# Mutating a helical minibinder against a LuxR-related regulator

A phenylalanine projects from a helix of the target, a LuxR C-terminal-related transcriptional regulator from Klebsiella variicola, and a 67-residue minibinder lies across it. All structures and binding outcomes here are computed estimates, and none has been measured.

Target sequence: MKAVSFFTKDDLFSESIVNFLKANEIHAVQYNIEKASVGSFETNEELIVVNLCSRFKYSLFAILSLNSMASKIKKRVIFICTSEIQSFYYEVVDVNDFYFLLVDKKYTHPEVKDLFYGHNIKRKANKRLTKRECLIFMMVIYGASITNVSKSMGVDYKTISTHVRNSCYKLNENNIRCIHKKLHFY

Starting design: KTKEELEFKKFQLNTYQEAVAVNEEQLKDKEGDDDDDDDDDIELLKAEIRLYKFMAKQVEEKLKKLQ

This is the structural model for those sequences.
Amino acid sequence: MKAVSFFTKDDLFSESIVNFLKANEIHAVQYNIEKASVGSFETNEELIVVNLCSRFKYSLFAILSLNSMASKIKKRVIFICTSEIQSFYYEVVDVNDFYFLLVDKKYTHPEVKDLFYGHNIKRKANKRLTKRECLIFMMVIYGASITNVSKSMGVDYKTISTHVRNSCYKLNENNIRCIHKKLHFY
Amino acid sequence: KTKEELEFKKFQLNTYQEAVAVNEEQLKDKEGDDDDDDDDDIELLKAEIRLYKFMAKQVEEKLKKLQ
């Protein structure tokens, strides 16, 4: 039975995921996502699993941490989320080898095996956001004002505002507030 | 509830500070590699570091008000 690092909040949902993984012959070693520092993602298990269905504020910082460690993490990362928000996470994750386990999809045992250990799983198309657009977008999602992003990047306010609007448009969202709602930011 | 907000702000601060440290190390490695093809990536990484430092400072100021 292969072991995976499972970053999650310890709740009934996480218990259901552990049982799901066990039923597919995958042993989960749990780590507290709400106490995970940037270095915490260098684990001894064979794969990393991240529960993004927890509170948005902690899940989003797990993304920041994983992106910061992307050059050091050679393992596959499996992100647990809904299909509704998958496109957003696809754009903002910068880890080299990652896939999604969708909570609103039913999987057969072979499908789970292919997701975790398969080599032929299709990836989505190339990212729609540029690296610059993604950085600006994520900082605003984290709570930076347009003015402060403008000052930090040395780019005028109007250009930053246009980047944010275009990023929302590329994700078929009206504004940042709509994205926060989909992330269940409470 | 106030305790939960305080714990999250401490988590935010630590995460931003660690991200600064890791990304500064990456910047050092990239600047030591004199490859002109990486200039845009270097400038974007510098901007990212400035933004994380700014966000850390904002969280620090909010922590002072909660304590």
């Amino acid at each position: 039975m292969k072991a995976v690092s499972f970053f999650t909040k310890d709740d009934l949902f996480s218990e259901s995921i552990v049982n799901f993984l066990k039923a597919n012959e995958i042993h989960a070693v749990q780590y507290n996502i709400e106490k995970a520092s940037v270095g915490s993602f260098e684990t001894n298990e064979e794969l990393i699993v991240v529960n993004l269905c927890s509170r948005f504020k902690y899940s989003l910082f797990a993304i920041l941490s994983l992106n910061s460690m992307a050059s050091k993490i050679k393992k596959r990362v499996i992100f647990i989320c809904t299909s509704e928000i998958q496109s957003f996470y696809y754009e903002v994750v910068d880890v080299n080898d990652f896939y999604f386990l969708l909570v609103d999809k039913k999987y057969t045992h072979p499908e789970v095996k292919d997701l975790f250990y398969g080599h032929n799983i299709k990836r989505k198309a190339n990212k729609r956001l540029t690296k610059r657009e993604c950085l600006i977008f994520m900082m605003v999602i984290y709570g930076a004002s347009i003015t402060n992003v403008s000052k930090s990047m040395g780019v005028d306010y109007k250009t930053i505002s246009t980047h944010v609007r275009n990023s929302c448009y590329k994700l078929n969202e009206n504004n940042i507030r709509c994205i926060h709602k989909k992330l269940h930011f409470y | 509830k106030t305790k939960e907000e305080l714990e999250f702000k401490k988590f935010q601060l630590n995460t931003y500070q660690e991200a600064v440290a890791v990304n500064e190390e990456q910047l050092k490695d990239k600047e030591g590699d004199d490859d002109d093809d990486d200039d845009d990536d270097i400038e974007l990484l510098k901007a990212e570091i400035r933004l994380y430092k700014f966000m850390a400072k904002q969280v620090e100021e909010k922590l002072k008000k909660l304590q």

That phenylalanine is the target's Phe61. The binder's first helix covers it and the neighbouring Tyr58 and Leu64, and reaches the loop before Val38. The second helix rests on a largely nonpolar patch formed by the target's Leu135, Met139 and Met153. Every mutation is made in the binder, each time on the best design so far.

## Trial 1: Phe8Leu and Asp41Gly

Against the starting design, Phe8Leu with Asp41Gly is predicted to give a far poorer binder, with no reliable placement on the target. In the first helix, Phe8 lies against the target's Lys57, Tyr58 and Phe61, where leucine would offer less surface and no ring. Asp41 only grazes the target's Lys131, but glycine may loosen the second helix.

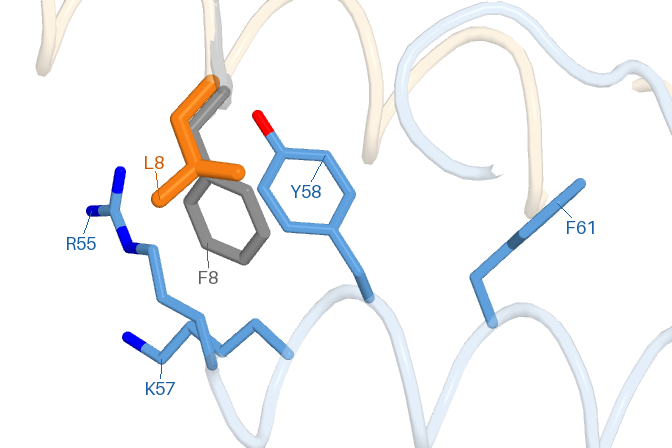
Phe8Leu near the target's Lys57, Tyr58 and Phe61, with the old side chain gray, the new one orange and target residues blue. Throughout, dashed lines are the polar contacts of just the one model drawn; a bond that most other predictions lack is treated as absent in the text.

## Trial 2: Phe8Ile and Tyr52Arg

Modelled with the target, the Phe8Ile and Tyr52Arg variant seems a much weaker binder, and its position is uncertain. Position 8 again loses its ring. In the second helix, Tyr52 covers the target's Leu64 and Met139, nonpolar partners that probably cannot accommodate arginine's charge.

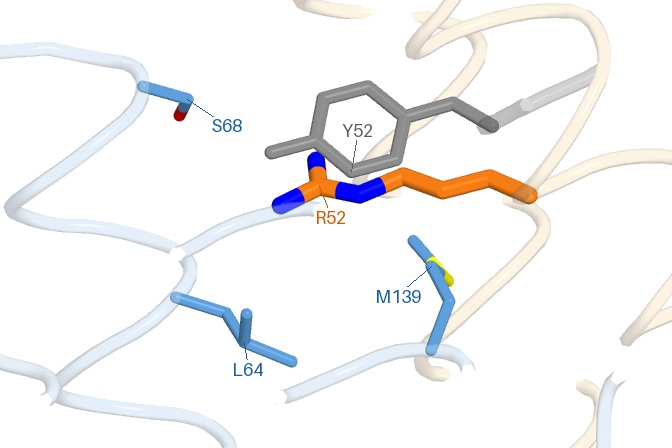
Tyr52Arg beside the target's Leu64, Ser68 and Met139.

## Trial 3: Tyr16Asp and Ala47Glu

For Tyr16Asp with Ala47Glu, the computed verdict is a large loss, and no credible complex emerges. Tyr16 rests on the target's Phe61 and Leu64, and Ala47 on its Met153. Both mutations bring a carboxylate to a hydrophobic contact, where shedding water is likely to be costly.

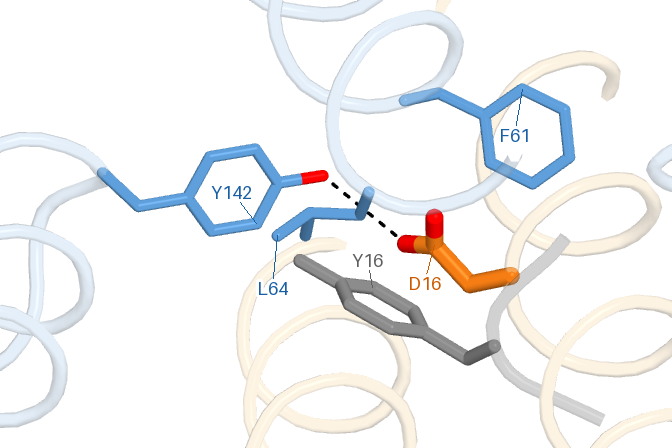
Tyr16Asp among the target's Phe61, Leu64 and Tyr142.

## Trial 4: Asp41Asn, Leu44Val and Leu51Phe

Together, Asp41Asn, Leu44Val and Leu51Phe are predicted to leave a far poorer binder that cannot be placed with confidence. Asparagine removes a charge near the target's Lys131, and valine shortens the side chain that meets its Lys131, Arg132 and Leu135. Leu51 nestles among the target's Leu135, Met139, Val149, Ser152 and Met153, where a rigid ring might fit differently. Their individual effects cannot be separated.

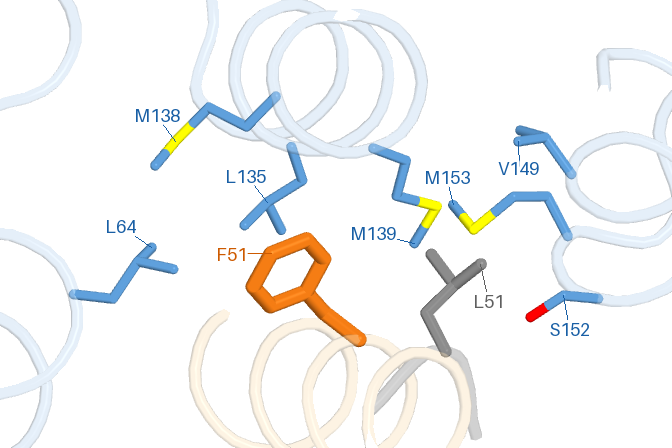
Leu51Phe amid target residues including Leu135, Met139, Val149 and Met153.

## Trial 5: Asn14Lys and Tyr52Leu

The modelled Asn14Lys and Tyr52Leu variant appears to bind more strongly and becomes the best design so far. Lys14 lies against the target's Ser37, which asparagine hardly reached. Leu52 keeps the tyrosine's contacts with the target's Leu64 and Met139, and the binder's Thr15 now meets Leu64 too. The smaller residue may let the helices settle closer, although either mutation could supply the gain.

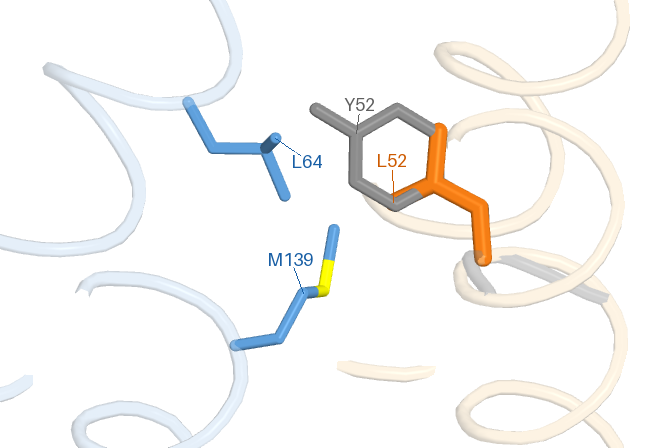
Tyr52Leu next to the target's Leu64 and Met139.

## Trial 6: Glu7Phe, Gln12Arg and Met55Leu

The prediction for Glu7Phe, Gln12Arg and Met55Leu is a large loss, without a dependable binding geometry. Glu7 merely brushes the target's Tyr58, whereas Gln12 lies on its Phe61. Met55 runs along the target's Tyr142, Gly143 and Ala144, a surface that may suit a flexible chain better than branched leucine.

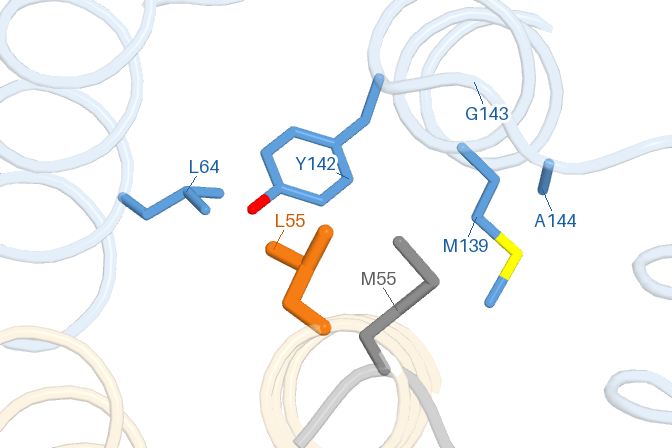
Met55Leu near the target's Met139, Tyr142, Gly143 and Ala144.

## Trial 7: Gln12Ile, Glu18Ile and Met55Leu

Against the best design so far, Gln12Ile, Glu18Ile and Met55Leu are expected to bind far more poorly, and the complex is unresolved. Glu18 hydrogen-bonds to the target's Ser37 and the backbone of Val38, which isoleucine's side chain cannot do. The Gln12 contact with the target's Phe61 is also altered, and Met55Leu recurs, so blame remains open.

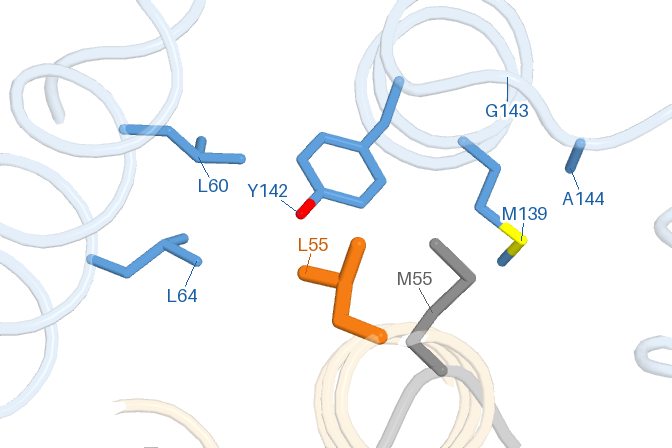
Met55Leu with the target's Leu60, Leu64, Tyr142 and Ala144 among the residues drawn.

## Trial 8: Phe11Ile and Glu25Ser

In the model, the Phe11Ile and Glu25Ser variant seems no different as a binder, and it is not retained. Phe11 touches the target's Glu34, Tyr58 and Phe61, while isoleucine meets its Lys35 instead. Ser25 gives up a salt bridge to the target's Lys72. New contacts may offset these losses, among them a hydrogen bond from the binder's Glu4 to the target's Tyr58.

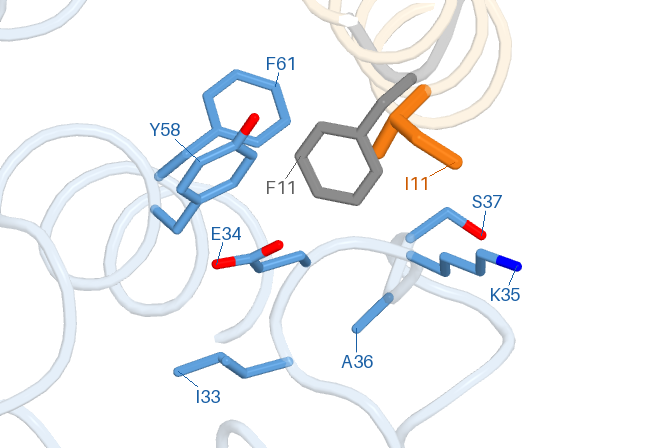
Phe11Ile beside the target's Ile33 to Ser37 loop, Tyr58 and Phe61.

## Trial 9: Lys1Ser, Asn23Arg and Leu51Trp

Lys1Ser, Asn23Arg and Leu51Trp yield a computed gain and are carried forward. Position 1 makes no lasting contact before or after. Arg23 hydrogen-bonds to the target's Ser68 and lies against it, where asparagine had become marginal. Trp51 keeps the target's Leu135 and Met139 but exchanges Val149, Ser152 and Met153 for Met138 and Tyr142, and the binder's Leu52 leaves Met139. The broad indole plausibly suits this methionine-rich surface, though arginine may share the credit.

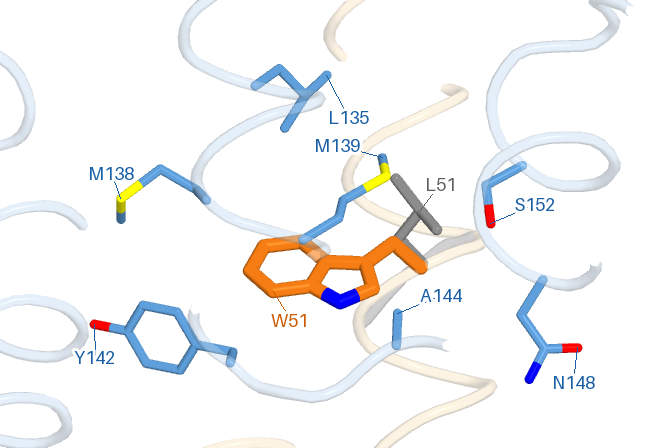
Leu51Trp among the target's Leu135, Met138, Met139 and Tyr142.

## Trial 10: Glu18Asp and Trp51Glu

Against this new best design, Glu18Asp with Trp51Glu is predicted to make a far poorer binder with no trustworthy placement. Aspartate may be too short for the hydrogen bonds to the target's Ser37 and Val38. Glutamate replaces the indole with a charge beside the target's Leu135, Met138 and Met139, probably the more disruptive change.

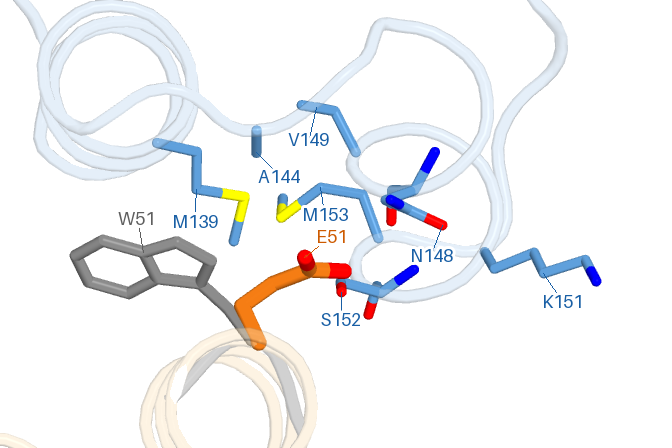
Trp51Glu, laid onto the earlier design's pose, near the target's Met139, Val149 and Met153.

## Trial 11: Phe11Leu, Leu44Ile and Ala47Asp

Modelled in the complex, the Phe11Leu, Leu44Ile and Ala47Asp variant looks weaker. Leu11 still reaches the target's Tyr58 and Phe61, but trades Glu34 and Ala36 for Ser37. Ile44 loses leucine's hold on the target's Lys131, Arg132 and Leu135. Asp47 exchanges contact with the target's Met153 for a salt bridge to Arg132, which apparently does not repay the lost packing.

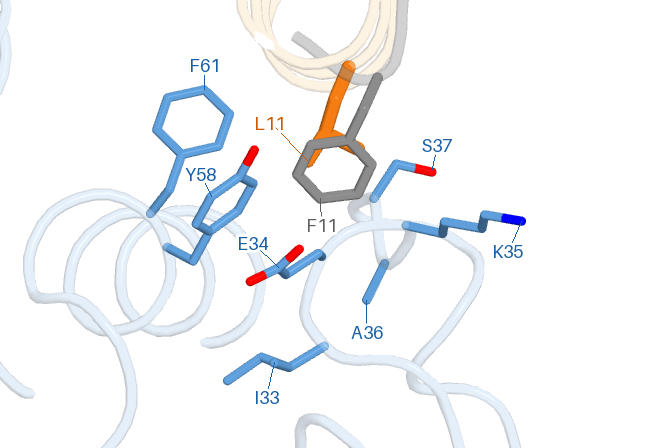
Phe11Leu with the target's Lys35, Ser37, Tyr58 and Phe61.

## Trial 12: Phe11Trp and Thr15Ile

For Phe11Trp with Thr15Ile, the computed verdict is neutral, and the best design so far stands. Trp11 keeps the aromatic contacts and adds hydrogen bonds to the backbone of the target's Glu34 and Ala36. Ile15 adds the target's Ser37 to threonine's partners, Phe61 and Leu64. The binder's Phe8, however, slips off Phe61, which may cancel the benefit.

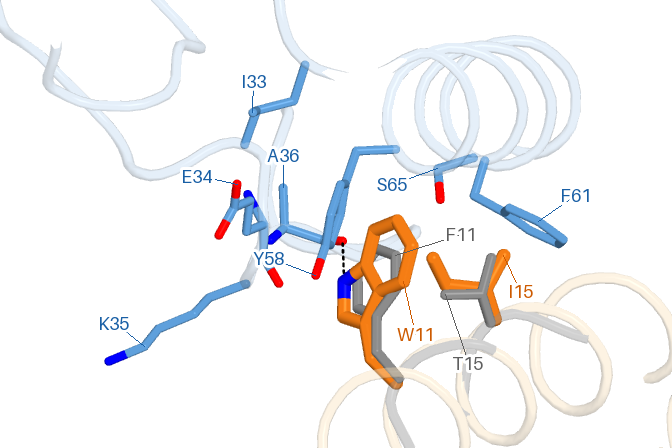
Phe11Trp and Thr15Ile near the target's Glu34, Ala36, Tyr58 and Phe61.

## Trial 13: Tyr16Phe, Ala19Arg and Met55Arg

Tyr16Phe, Ala19Arg and Met55Arg are predicted to leave a far poorer binder, with no well-defined complex. Phenylalanine preserves the ring that faces the target's Phe61 and Leu64, so the arginines seem likelier causes. They introduce long, charged chains where Ala19 meets the target's Leu64 and Met55 its Ala144.

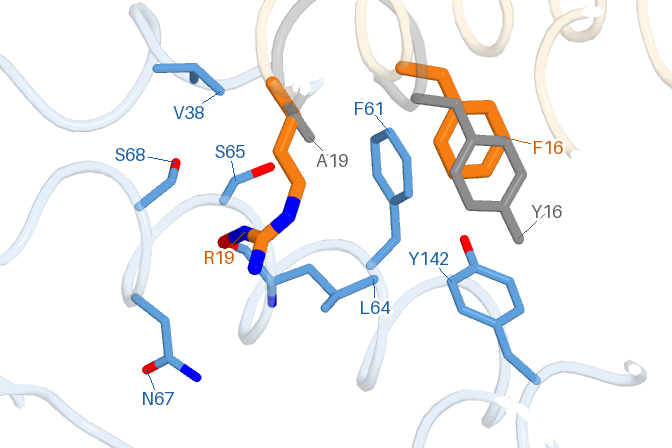
Ala19Arg and Tyr16Phe near the target's Phe61, Leu64, Ser65 and Ser68.

## Trial 14: Phe11Ile and Arg50Phe

The modelled Phe11Ile and Arg50Phe variant appears much weaker and finds no convincing position. Arg50 hydrogen-bonds to the backbone of the target's Ser152, a bond unavailable to a phenyl ring. Since Phe11Ile was tolerated in trial 8, suspicion falls on position 50. The background differs, though, and Phe11 now also touches the target's Lys35 and Ala36.

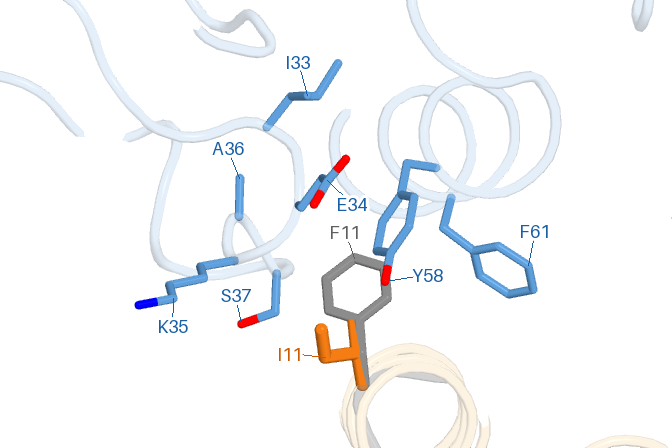
Phe11Ile, laid onto the earlier design's pose, beside the target's Glu34, Tyr58 and Phe61.

## Trial 15: Tyr16Leu, Glu18Arg and Arg23Ala

Tyr16Leu, Glu18Arg and Arg23Ala bring a large predicted loss and leave the complex in doubt. Leucine removes the ring from the target's Phe61 and Leu64. Arginine puts a hydrogen-bond donor where glutamate was an acceptor for the target's Ser37 and Val38, and alanine cannot keep the bond to its Ser68. Any of these could loosen the first helix.

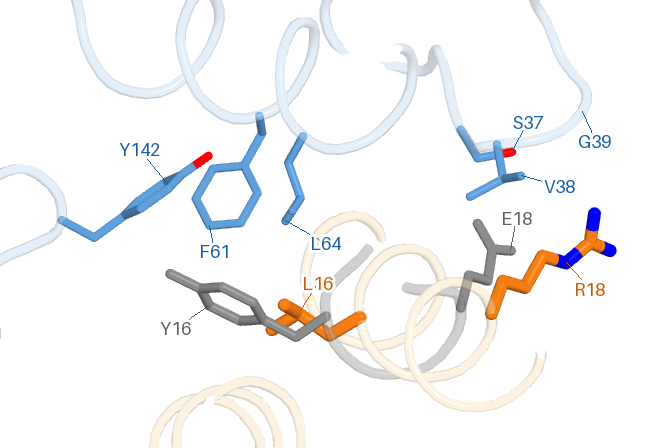
Glu18Arg and Tyr16Leu near the target's Ser37, Val38, Phe61 and Leu64.

## Trial 16: Phe8Ile, Tyr16Ile and Arg50Asp

Against the best design so far, Phe8Ile, Tyr16Ile and Arg50Asp are expected to bind far more poorly, although a complex still forms in the model. Ile8 retains only the target's Tyr58, Ile16 only its Phe61, and Asp50 loses the hydrogen bond to its Ser152. The binder's Phe11 also leaves the target's Tyr58 and Phe61, and Trp51 leaves Leu135, suggesting that these contacts support one another.

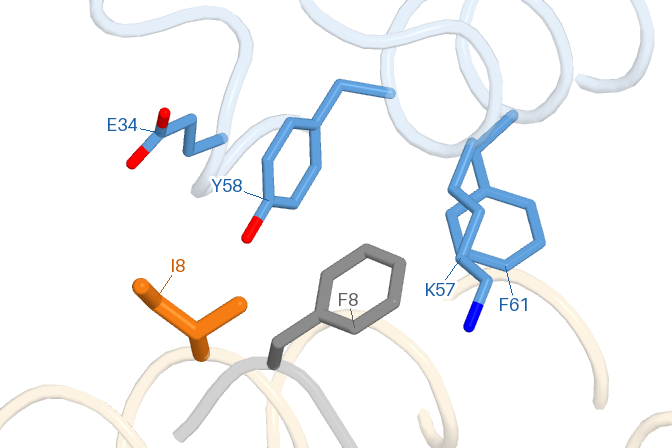
Phe8Ile with the target's Glu34, Lys57, Tyr58 and Phe61.

## Trial 17: Gln12Gly and Lys14Pro

Modelled with the target, the Gln12Gly and Lys14Pro variant seems much weaker and cannot be reliably positioned. Gln12 touches the target's Phe61 and Lys14 its Ser37. Beyond removing those side chains, flexible glycine and proline, which lacks a backbone NH, probably destabilise the first helix.

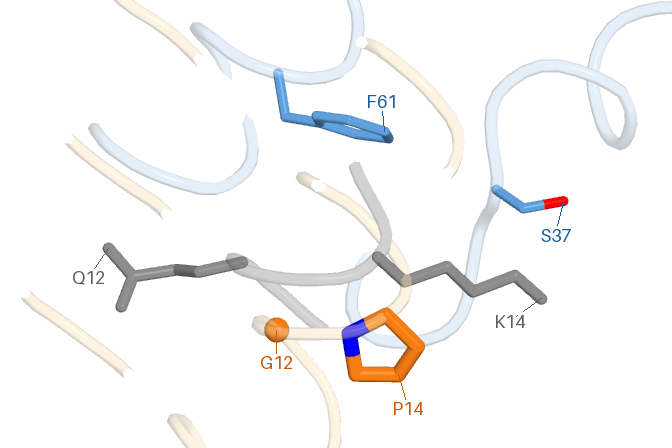
Gln12Gly and Lys14Pro near the target's Ser37 and Phe61.

## Trial 18: Phe8Tyr, Glu48Lys and Phe54Leu

The computed verdict on Phe8Tyr, Glu48Lys and Phe54Leu is a large loss, with no secure placement. Tyrosine adds a hydroxyl beside the target's Lys57, Tyr58 and Phe61, and leucine offers less surface to its Asn148. Glu48 lies on the target's Leu135, and lysine there might be repelled by nearby Lys131 and Arg132. The earlier contacts do not single out a cause.

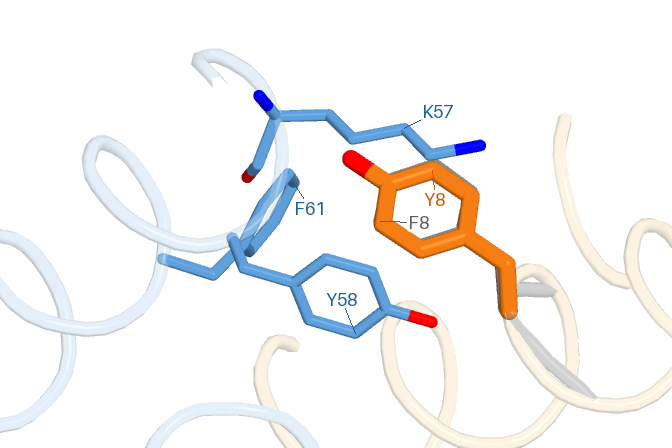
Phe8Tyr, laid onto the earlier design's pose, beside the target's Lys57, Tyr58 and Phe61.

## The resulting design and what the target wants

The best design overall comes from trial 9 and carries Lys1Ser, Asn14Lys, Asn23Arg, Leu51Trp and Tyr52Leu. It is predicted to bind far better than the starting design, through a confidently modelled interface.

Final design: STKEELEFKKFQLKTYQEAVAVREEQLKDKEGDDDDDDDDDIELLKAEIRWLKFMAKQVEEKLKKLQ

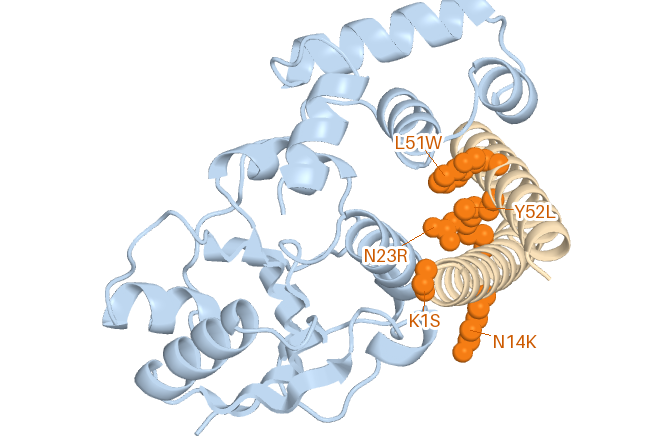
The final complex, with the target pale blue, the binder pale orange and side chains that differ from the start as orange spheres.

Because mutations were always combined, the preferences at single positions remain inferences. On the binder's first helix, the predictions favour Phe8 and Tyr16 around the target's Phe61, with Gln12 alongside and a small residue at 19. Position 11 is more permissive, accepting isoleucine or tryptophan in some combinations without a gain. Polar anchors complete this helix: Glu18 for the target's Ser37 and Val38 backbone, Lys14 beside Ser37, and Arg23 for Ser68.

On the second helix, the predictions favour Trp51 against the target's Leu135, Met138, Met139 and Tyr142, flanked by nonpolar Leu44, Ala47, Leu52 and Met55. At the margins, Arg50 bonds to the backbone of the target's Ser152 and Asp41 pairs with its Lys131. The predictions argue against new charges on the hydrophobic contacts, aliphatic replacements for the rings at 8 and 16, loss of the hydrogen bonds at 18 and 50, and glycine or proline within the helices.